Side-chain swaps in a nanobody against an XRE family transcriptional regulator

The target is an XRE family transcriptional regulator from Eubacteriales, with this sequence: MDKSTTGKLSEILSTIDSAQEMEQYMDMPKVSDSFRTFSGYFRSLPAVYNMDSAEMIRKSGLERSYYYQVMKGKRNPGRDKVLRLCLAAGLGLKETTRALELSGNAMLYPRRRRDIILTVAINQKAGVDDTNLLLFKYGEEPLE

The starting nanobody, numbered sequentially along its chain, is: EVQLVESGGGLVQAGGSLRLSCVASGINIENNKLAWYRQPPGNERDWVATIDFGITDYADSVKGRFTVSRDNAKNTLYLQMNSLEPEDTATYYCWDGFRLIWGQGTLVTVSS

The two are predicted to dock like this:
């Protein structure tokens, strides 16, 4: 069971305070493999599964068919596409870092100027457009 | 709060058909990984079928007889069960694989 699955189970367990809930928890099936991919992990997050696809496409600025290919696991997104999705969903630094890891992309490095700006944008819950304005303000390339 | 509520169970003769429903609230099922499990009397829960962003998969024991589908407008997951056998007798549960929650279950009894 990997770290993201264990963390999700721990979060659920931390809210259980009845015998009925405890029994439901103990009956849960093995789920680890779905959280080991970018698409499975990303779609498992509350901010993502509570947002419809049209809204996510609009906020991320991804092309519609590309978005669906990524969510189905048929395409692996590049770093800036992952960042667009994470910003669109309003994910924090922890979730964004995990998403980058699961997609095989470089983590945000705290001594690289562009990555510092991206980290600040993530902490501010900035959208994609506002993040690109911040990148432009400091002379860095916008998210592709 | 997220809830899953199953319905459509009952008593059916072998060879018959039933359609189970799972109505979801608090989530948008289009973007979720949803599944059907069943628990035969006195046994562990067994995986039956999964629908994951439109991609379906089935346990070997039900392939060709059961079909999982969804209606996004009604936020409802379905399990169409055809050619039922007494071995299909179980409590059937709807499961959300991202939130890791179960419905309360609906009993299906297949008589010979």
């Amino acid at each position: 069971m990997d770290k993201s699955t264990t963390g999700k189970l721990s979060e659920i367990l931390s809210t259980i305070d009845s015998a009925q809930e405890m029994e439901q928890y103990m009956d849960m099936p093995k789920v680890s493999d779905s959280f080991r991919t970018f698409s499975g992990y990303f779609r498992s997050l509350p901010a993502v599964y509570n947002m419809d696809s049209a809204e996510m496409i609009r906020k991320s600025g991804l092309e519609r068919s590309y978005y669906y290919q990524v969510m189905k696991g048929k395409r692996n997104p590049g770093r800036d596409k992952v960042l667009r999705l994470c910003l669109a969903a309003g994910l924090g630094l922890k979730e964004t870092t995990r998403a980058l890891e699961l997609s095989g992309n470089a983590m945000l490095y705290p001594r690289r100027r562009r990555d510092i700006i991206l980290t600040v944008a993530i902490n501010q819950k900035a959208g994609v457009d506002d993040t690109n304005l911040l990148l432009f303000k400091y002379g860095e390339e916008p998210l592709e | 709060e997220v809830q899953l509520v199953e319905s459509g169970g009952g008593l059916v003769q072998a060879g018959g058909s039933l359609r189970l429903s799972c109505v979801a609230s608090g989530i948008n099922i289009e973007n979720n990984k949803l599944a059907w499990y069943r628990q035969p009397p006195g046994n562990e829960r067994d995986w039956v079928a999964t629908i994951d962003f439109g991609i379906t998969d089935y346990a070997d024991s039900v392939k060709g007889r059961f079909t999982v589908s969804r209606d996004n407008a009604k936020n409802t997951l379905y399990l169409q069960m055809n050619s039922l056998e007494p071995e299909d007798t179980a409590t059937y549960y709807c499961w959300d694989g991202f939130r890791l929650i179960w419905g309360q279950g609906t009993l299906v009894t297949v008589s010979s």

All structures and outcomes here are computed predictions rather than measurements.

Does swapping F to L at binder position 98, in CDR3, weaken the predicted interaction with the target? Yes, it weakens it. F98 rests against the target's R43 and S44, and its backbone hydrogen-bonds to the target's K8. With leucine, the binder cannot be placed reliably. Leucine is also hydrophobic but lacks a flat ring, which may be what this surface needs. The starting design remains the running best.

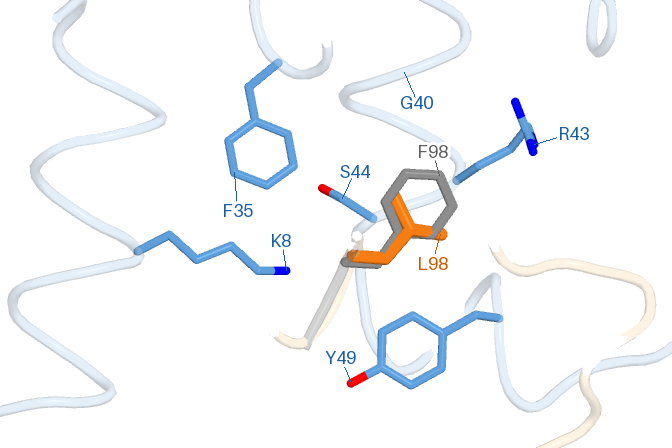
F to L at position 98, overlaid on the earlier pose near target K8, R43 and S44, with the old side chain gray, the new one orange and target residues blue. Throughout, dashed lines are the polar contacts of just the one model drawn; the discussion ignores those that don't recur across predictions.

What does N to H at position 28, in CDR1, do to predicted affinity? It leaves it about unchanged. The asparagine only grazes the target's Y49 and D52, while histidine settles against target N50, M51 and D52. Meanwhile, binder R99 loses its hydrogen bond to target Y49, so gain and loss may cancel. The swap is not kept.

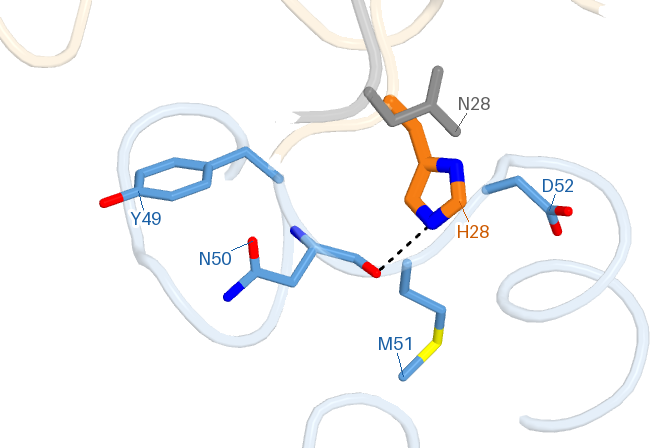
N to H at position 28, with target Y49, N50, M51 and D52.

How would you categorise F to H at position 98: affinity-enhancing, affinity-reducing or affinity-neutral? Affinity-reducing, by prediction. Phenylalanine's contacts with target R43 and S44 give way to an uncertain binding arrangement. Histidine has a flat ring, but a smaller, more polar one, which suggests that aromatic character alone is not enough. F98 stays.

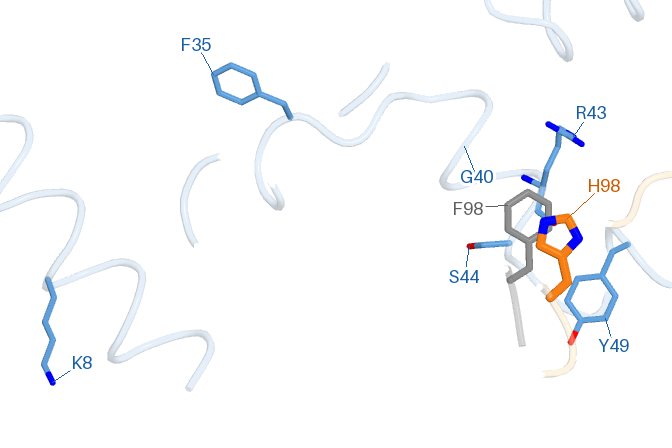
F to H at position 98, with target K8, F35, R43, S44 and Y49.

Does I to L at position 55, in CDR2, weaken the modelled interaction? No, it is essentially unaffected. Both side chains lie against the target's K72. They have the same size and hydrophobic character, and this contact seems indifferent to where the chain branches. The running best keeps I55.

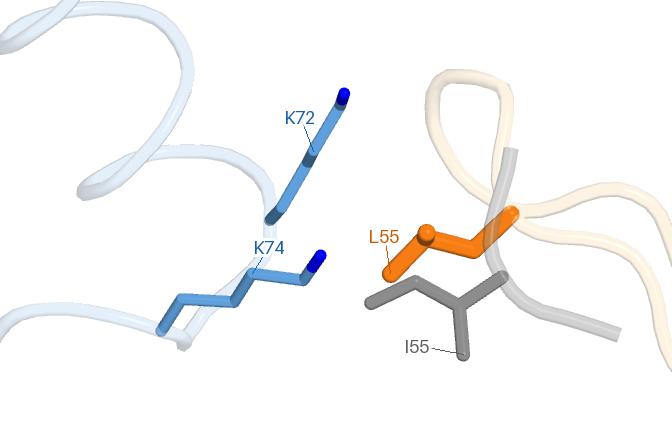
I to L at position 55, with target K72 and K74.

What does D to E at binder position 52, in CDR2, do to expected affinity? It leaves it much the same. The longer glutamate preserves the salt bridge to target R43 and also leans against that residue. The binder shifts, gaining contacts with target Y49 and N50 while losing others with Y49 and P29. Either acid appears to serve, and D52 stays.

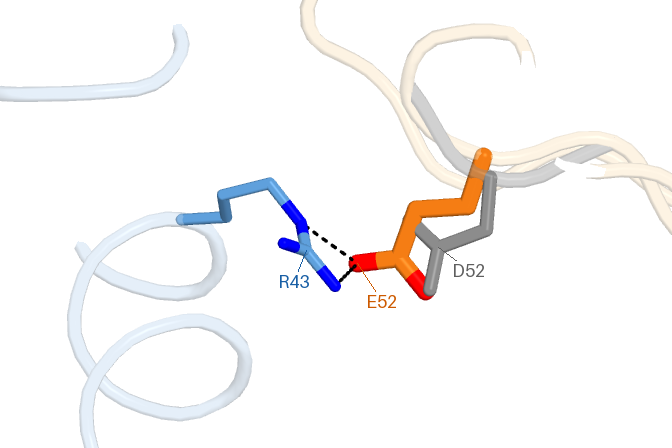
D to E at position 52 beside target R43, with the old binder overlaid on the new pose.

Is F to Q at position 98 affinity-enhancing, affinity-reducing or affinity-neutral? It is predicted to be affinity-reducing. Where phenylalanine sits against target R43 and S44, glutamine yields no dependable model of the complex. Its flexible, polar side chain is probably a poor substitute for a broad nonpolar face. The swap is dropped.

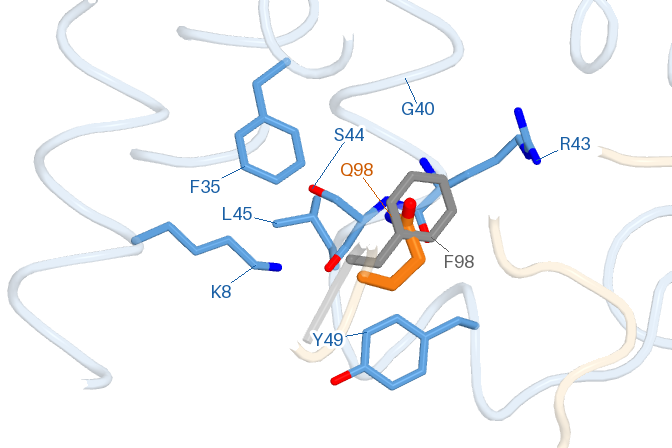
F to Q at position 98, overlaid on the earlier pose near target K8, R43, S44 and Y49.

Does N to K at position 32, in CDR1, weaken the predicted interaction? No, the interaction tightens greatly. Asparagine simply lies against target Y49. Lysine keeps that contact and adds a hydrogen bond to the Y49 backbone, plausibly because its long chain carries an amine within reach of the carbonyl. Binder V2 and D96 also meet Y49, with D96 hydrogen-bonding to it, while binder N31 and R99 lose their bonds to the target's M51 backbone and Y49, respectively. This candidate becomes the running best.

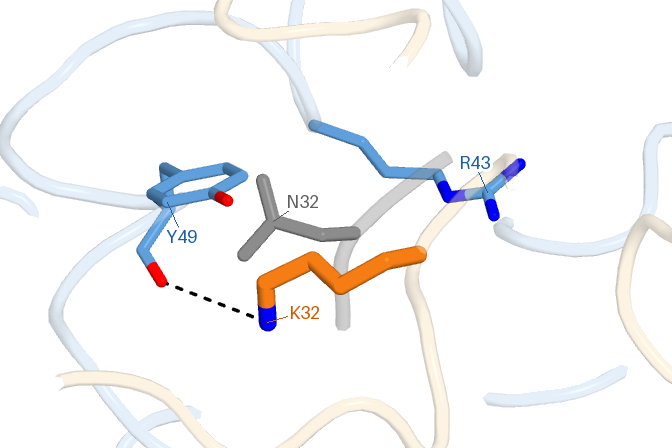
N to K at position 32, with target R43 and Y49.

What does K to E at position 32 do to computed affinity? It lowers it sharply. Lysine's hold on target Y49 gives way to a complex that cannot be modelled with confidence. A charged glutamate cannot donate a hydrogen bond to a backbone carbonyl, and it may also repel the binder's own D96, which meets the same tyrosine. K32 stays.

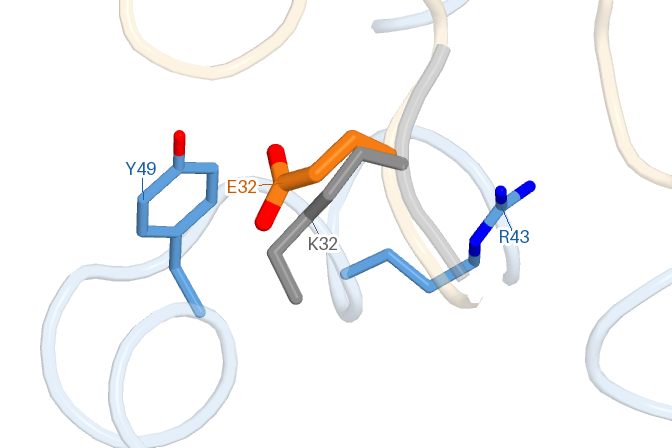
K to E at position 32, overlaid on the earlier pose near target R43 and Y49.

Where does W to M at position 95, in CDR3, belong: affinity-enhancing, affinity-reducing or affinity-neutral? It is affinity-enhancing in the prediction. Tryptophan presses against target P29, whereas methionine only brushes target M28 and V31. The binder repositions: its Y37 and W102 leave P29, its E30 hydrogen-bonds to target S53, and its N31 regains the bond to the target's M51 backbone. Methionine touches so little that the benefit probably comes from a slimmer side chain allowing a better seating. M95 joins K32 in the running best.

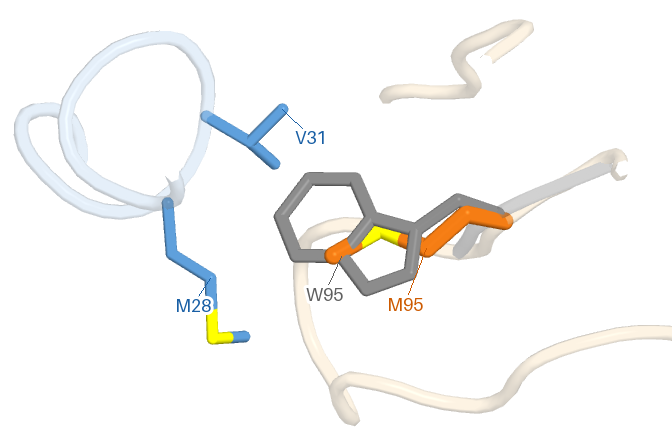
W to M at position 95 near target M28 and V31, with the old binder overlaid on the new pose.

Does F to I at position 98 weaken the modelled interaction? Yes, by a large margin. Both residues touch target R43, S44 and Y49, so the contacts alone do not explain the drop. Taken with leucine, histidine and glutamine, the result suggests that this site needs a large, flat, nonpolar ring. F98 is retained.

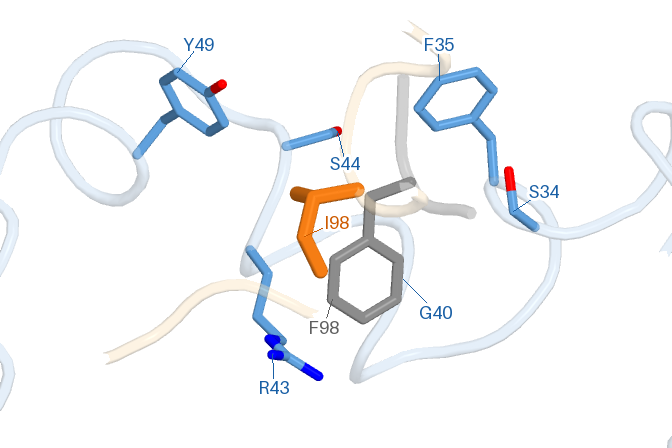
F to I at position 98, with target G40, R43, S44 and Y49.

What does G to L at position 97, in CDR3, do to predicted affinity? It raises it. Glycine, with no side chain, scarcely reaches target V31 and F35. Leucine nestles against V31, probably filling an empty hydrophobic space. Binder K33 gains a hydrogen bond to target S34 and binder R99 gains one to the target's S44 backbone, although binder N31 loses its bond to target M51. The running best now carries K32, M95 and L97.

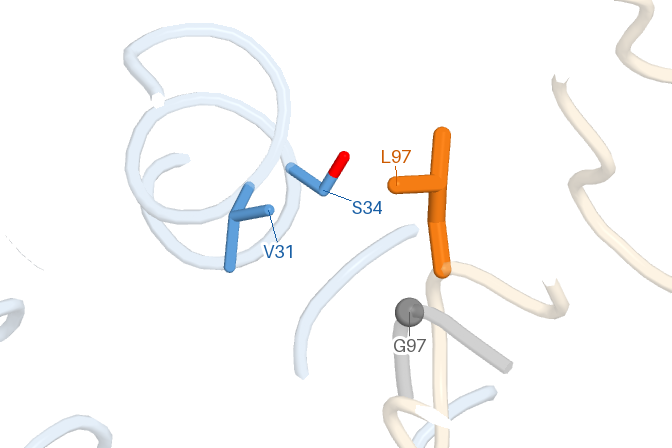
G to L at position 97, with target V31 and S34.

How would you class I to N at position 27, in CDR1: affinity-enhancing, affinity-reducing or affinity-neutral? It is predicted to be strongly affinity-reducing. Isoleucine lies against target Y49. Asparagine gives that up for a hydrogen bond to target N50, and binder R99 loses its bond to the target's S44 backbone. Nonpolar cover for the tyrosine appears to be worth more than the new polar contact. I27 stays.

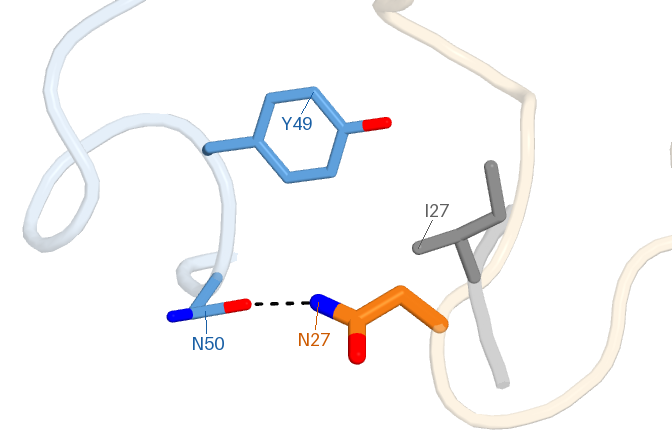
I to N at position 27, with target Y49 and N50.

Does K to L at position 32 weaken the predicted interaction? Yes, severely. Leucine cannot make lysine's hydrogen bond to the target's Y49 backbone, and it only skims target R43 and Y49. Binder D96 also lets go of Y49, and binder R99 loses its bond to target S44. This suggests that lysine helps organise the neighbouring contacts as well as making its own. The swap is discarded.

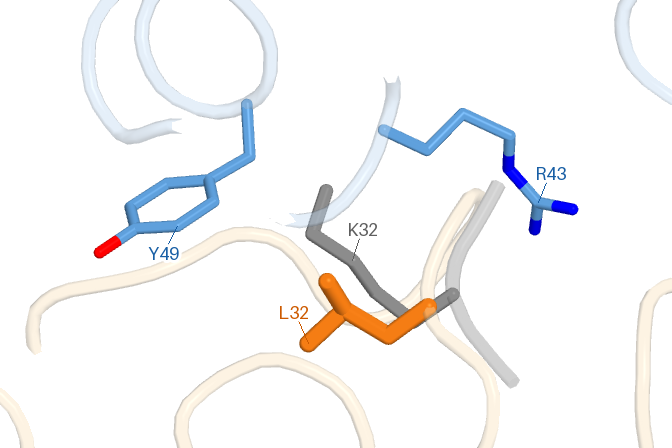
K to L at position 32, with target R43 and Y49.

What does D to T at position 96, in CDR3, do to expected affinity? It lowers it steeply. Aspartate sits against target Y49 and hydrogen-bonds to it, while threonine leaves the binder without a trustworthy placement. Threonine can form hydrogen bonds too, but it is neutral and branches near the backbone, so the carboxylate's charge or reach probably matters. D96 stays.

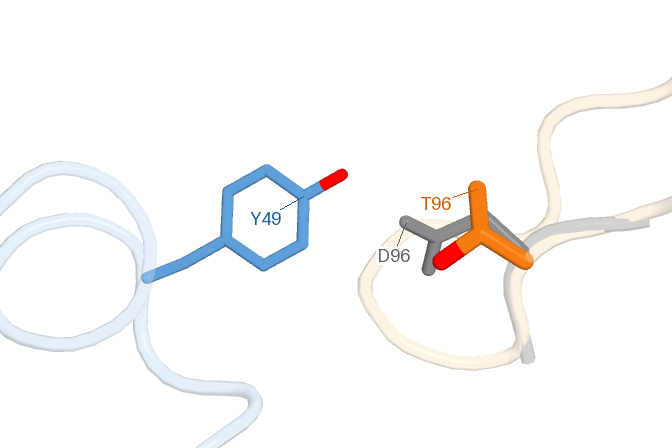
D to T at position 96, overlaid on the earlier pose near target Y49.

Is R to F at position 99, in CDR3, affinity-enhancing, affinity-reducing or affinity-neutral? Affinity-reducing, as modelled. Arginine forms a salt bridge with target E11, hydrogen-bonds to the target's S44 backbone and lies against Y49, though it sits near the like charge of target K8. Phenylalanine rests against target K8, S10 and Y49, and binder L100 gains contact with target F35. The extra packing and relief from repulsion apparently do not repay the lost polar bonds. R99 is retained.

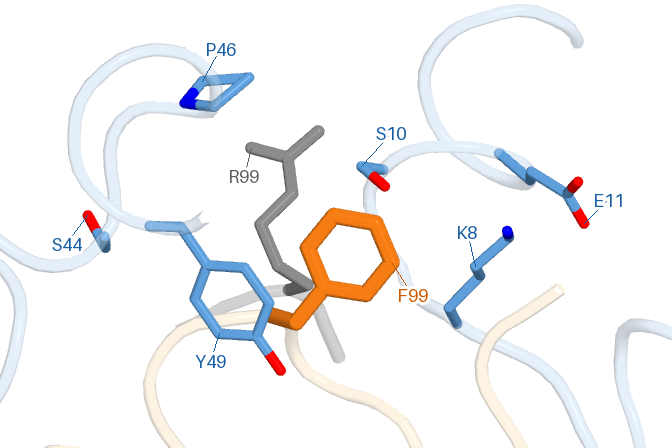
R to F at position 99, with target K8, S10, E11, S44 and Y49.

Does K to M at position 32 weaken the computed interaction? Yes, greatly. Methionine is long and flexible like lysine but has no amine. It loses hold of target Y49 and only grazes target R43. Binder N31 trades its bond to R43 for contacts with target Y49 and M51, while binder K33 and D96 lose their hydrogen bonds to the target. Length alone seems insufficient, which points to the charged tip. K32 stays.

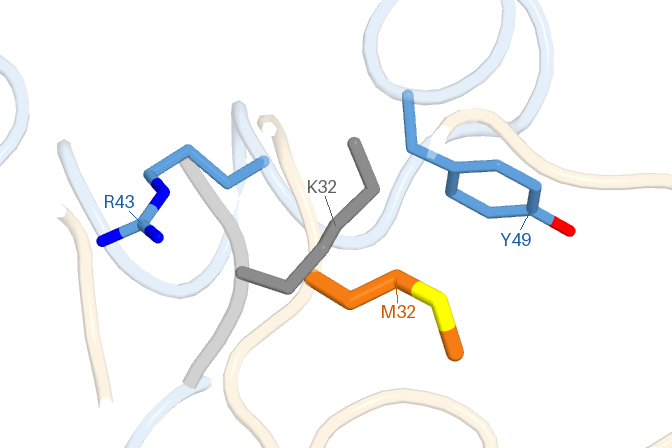
K to M at position 32, with target R43 and Y49.

What does M to V at position 95 do to predicted affinity? It lowers it. Methionine lightly touches target Y25, M28 and V31, whereas valine makes no lasting contact with the target. Since tryptophan also fares worse than methionine, the site may suit a side chain that is long but slender. M95 stays.

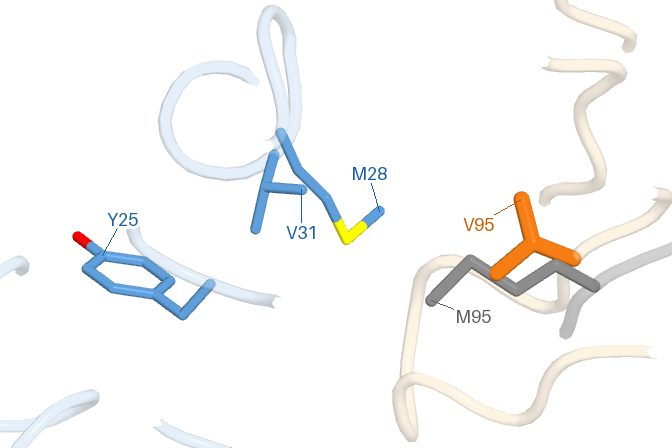
M to V at position 95, with target Y25, M28 and V31.

The best design overall carries N to K at position 32, W to M at position 95 and G to L at position 97. It is predicted to bind far better than the starting design, with a confidently modelled interface. Its sequence is: EVQLVESGGGLVQAGGSLRLSCVASGINIENKKLAWYRQPPGNERDWVATIDFGITDYADSVKGRFTVSRDNAKNTLYLQMNSLEPEDTATYYCMDLFRLIWGQGTLVTVSS

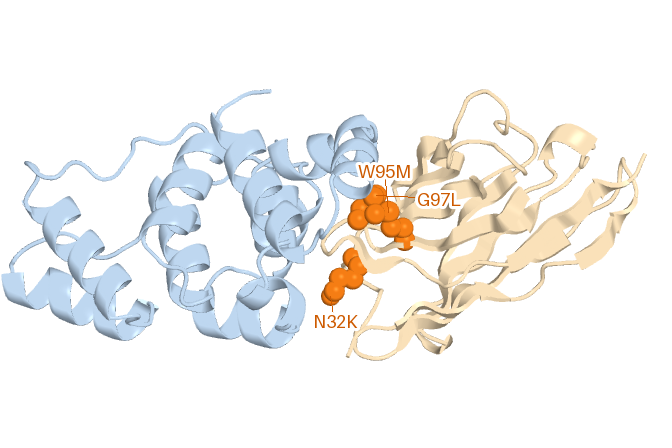
The whole final complex, with the target pale blue, the binder pale orange and the side chains that differ from the start as orange spheres.

Above all, the predictions favor a binder that surrounds the target's Y49 and the neighbouring R43 and S44. On the binder, that means hydrophobic isoleucine at 27, lysine at 32 to reach the Y49 backbone, aspartate at 96 to hydrogen-bond to Y49, and phenylalanine at 98 against all of these target residues. Arginine at 99 links target E11 and S44, and either acid at 52 can pair with target R43.

Near the target's V31, they favor leucine at binder position 97 and slender methionine at 95. Binder F53, against target R43, Y68, M71 and K72, and binder L100, against target I12, Y25 and V31, add nonpolar contact, though neither is tested by a swap. Positions 28 and 55 tolerate the swaps tried.

The predictions argue against smaller or more polar side chains at 98, acidic or purely hydrophobic ones at 32, asparagine at 27, threonine at 96, phenylalanine at 99, and both bulky tryptophan and short valine at 95.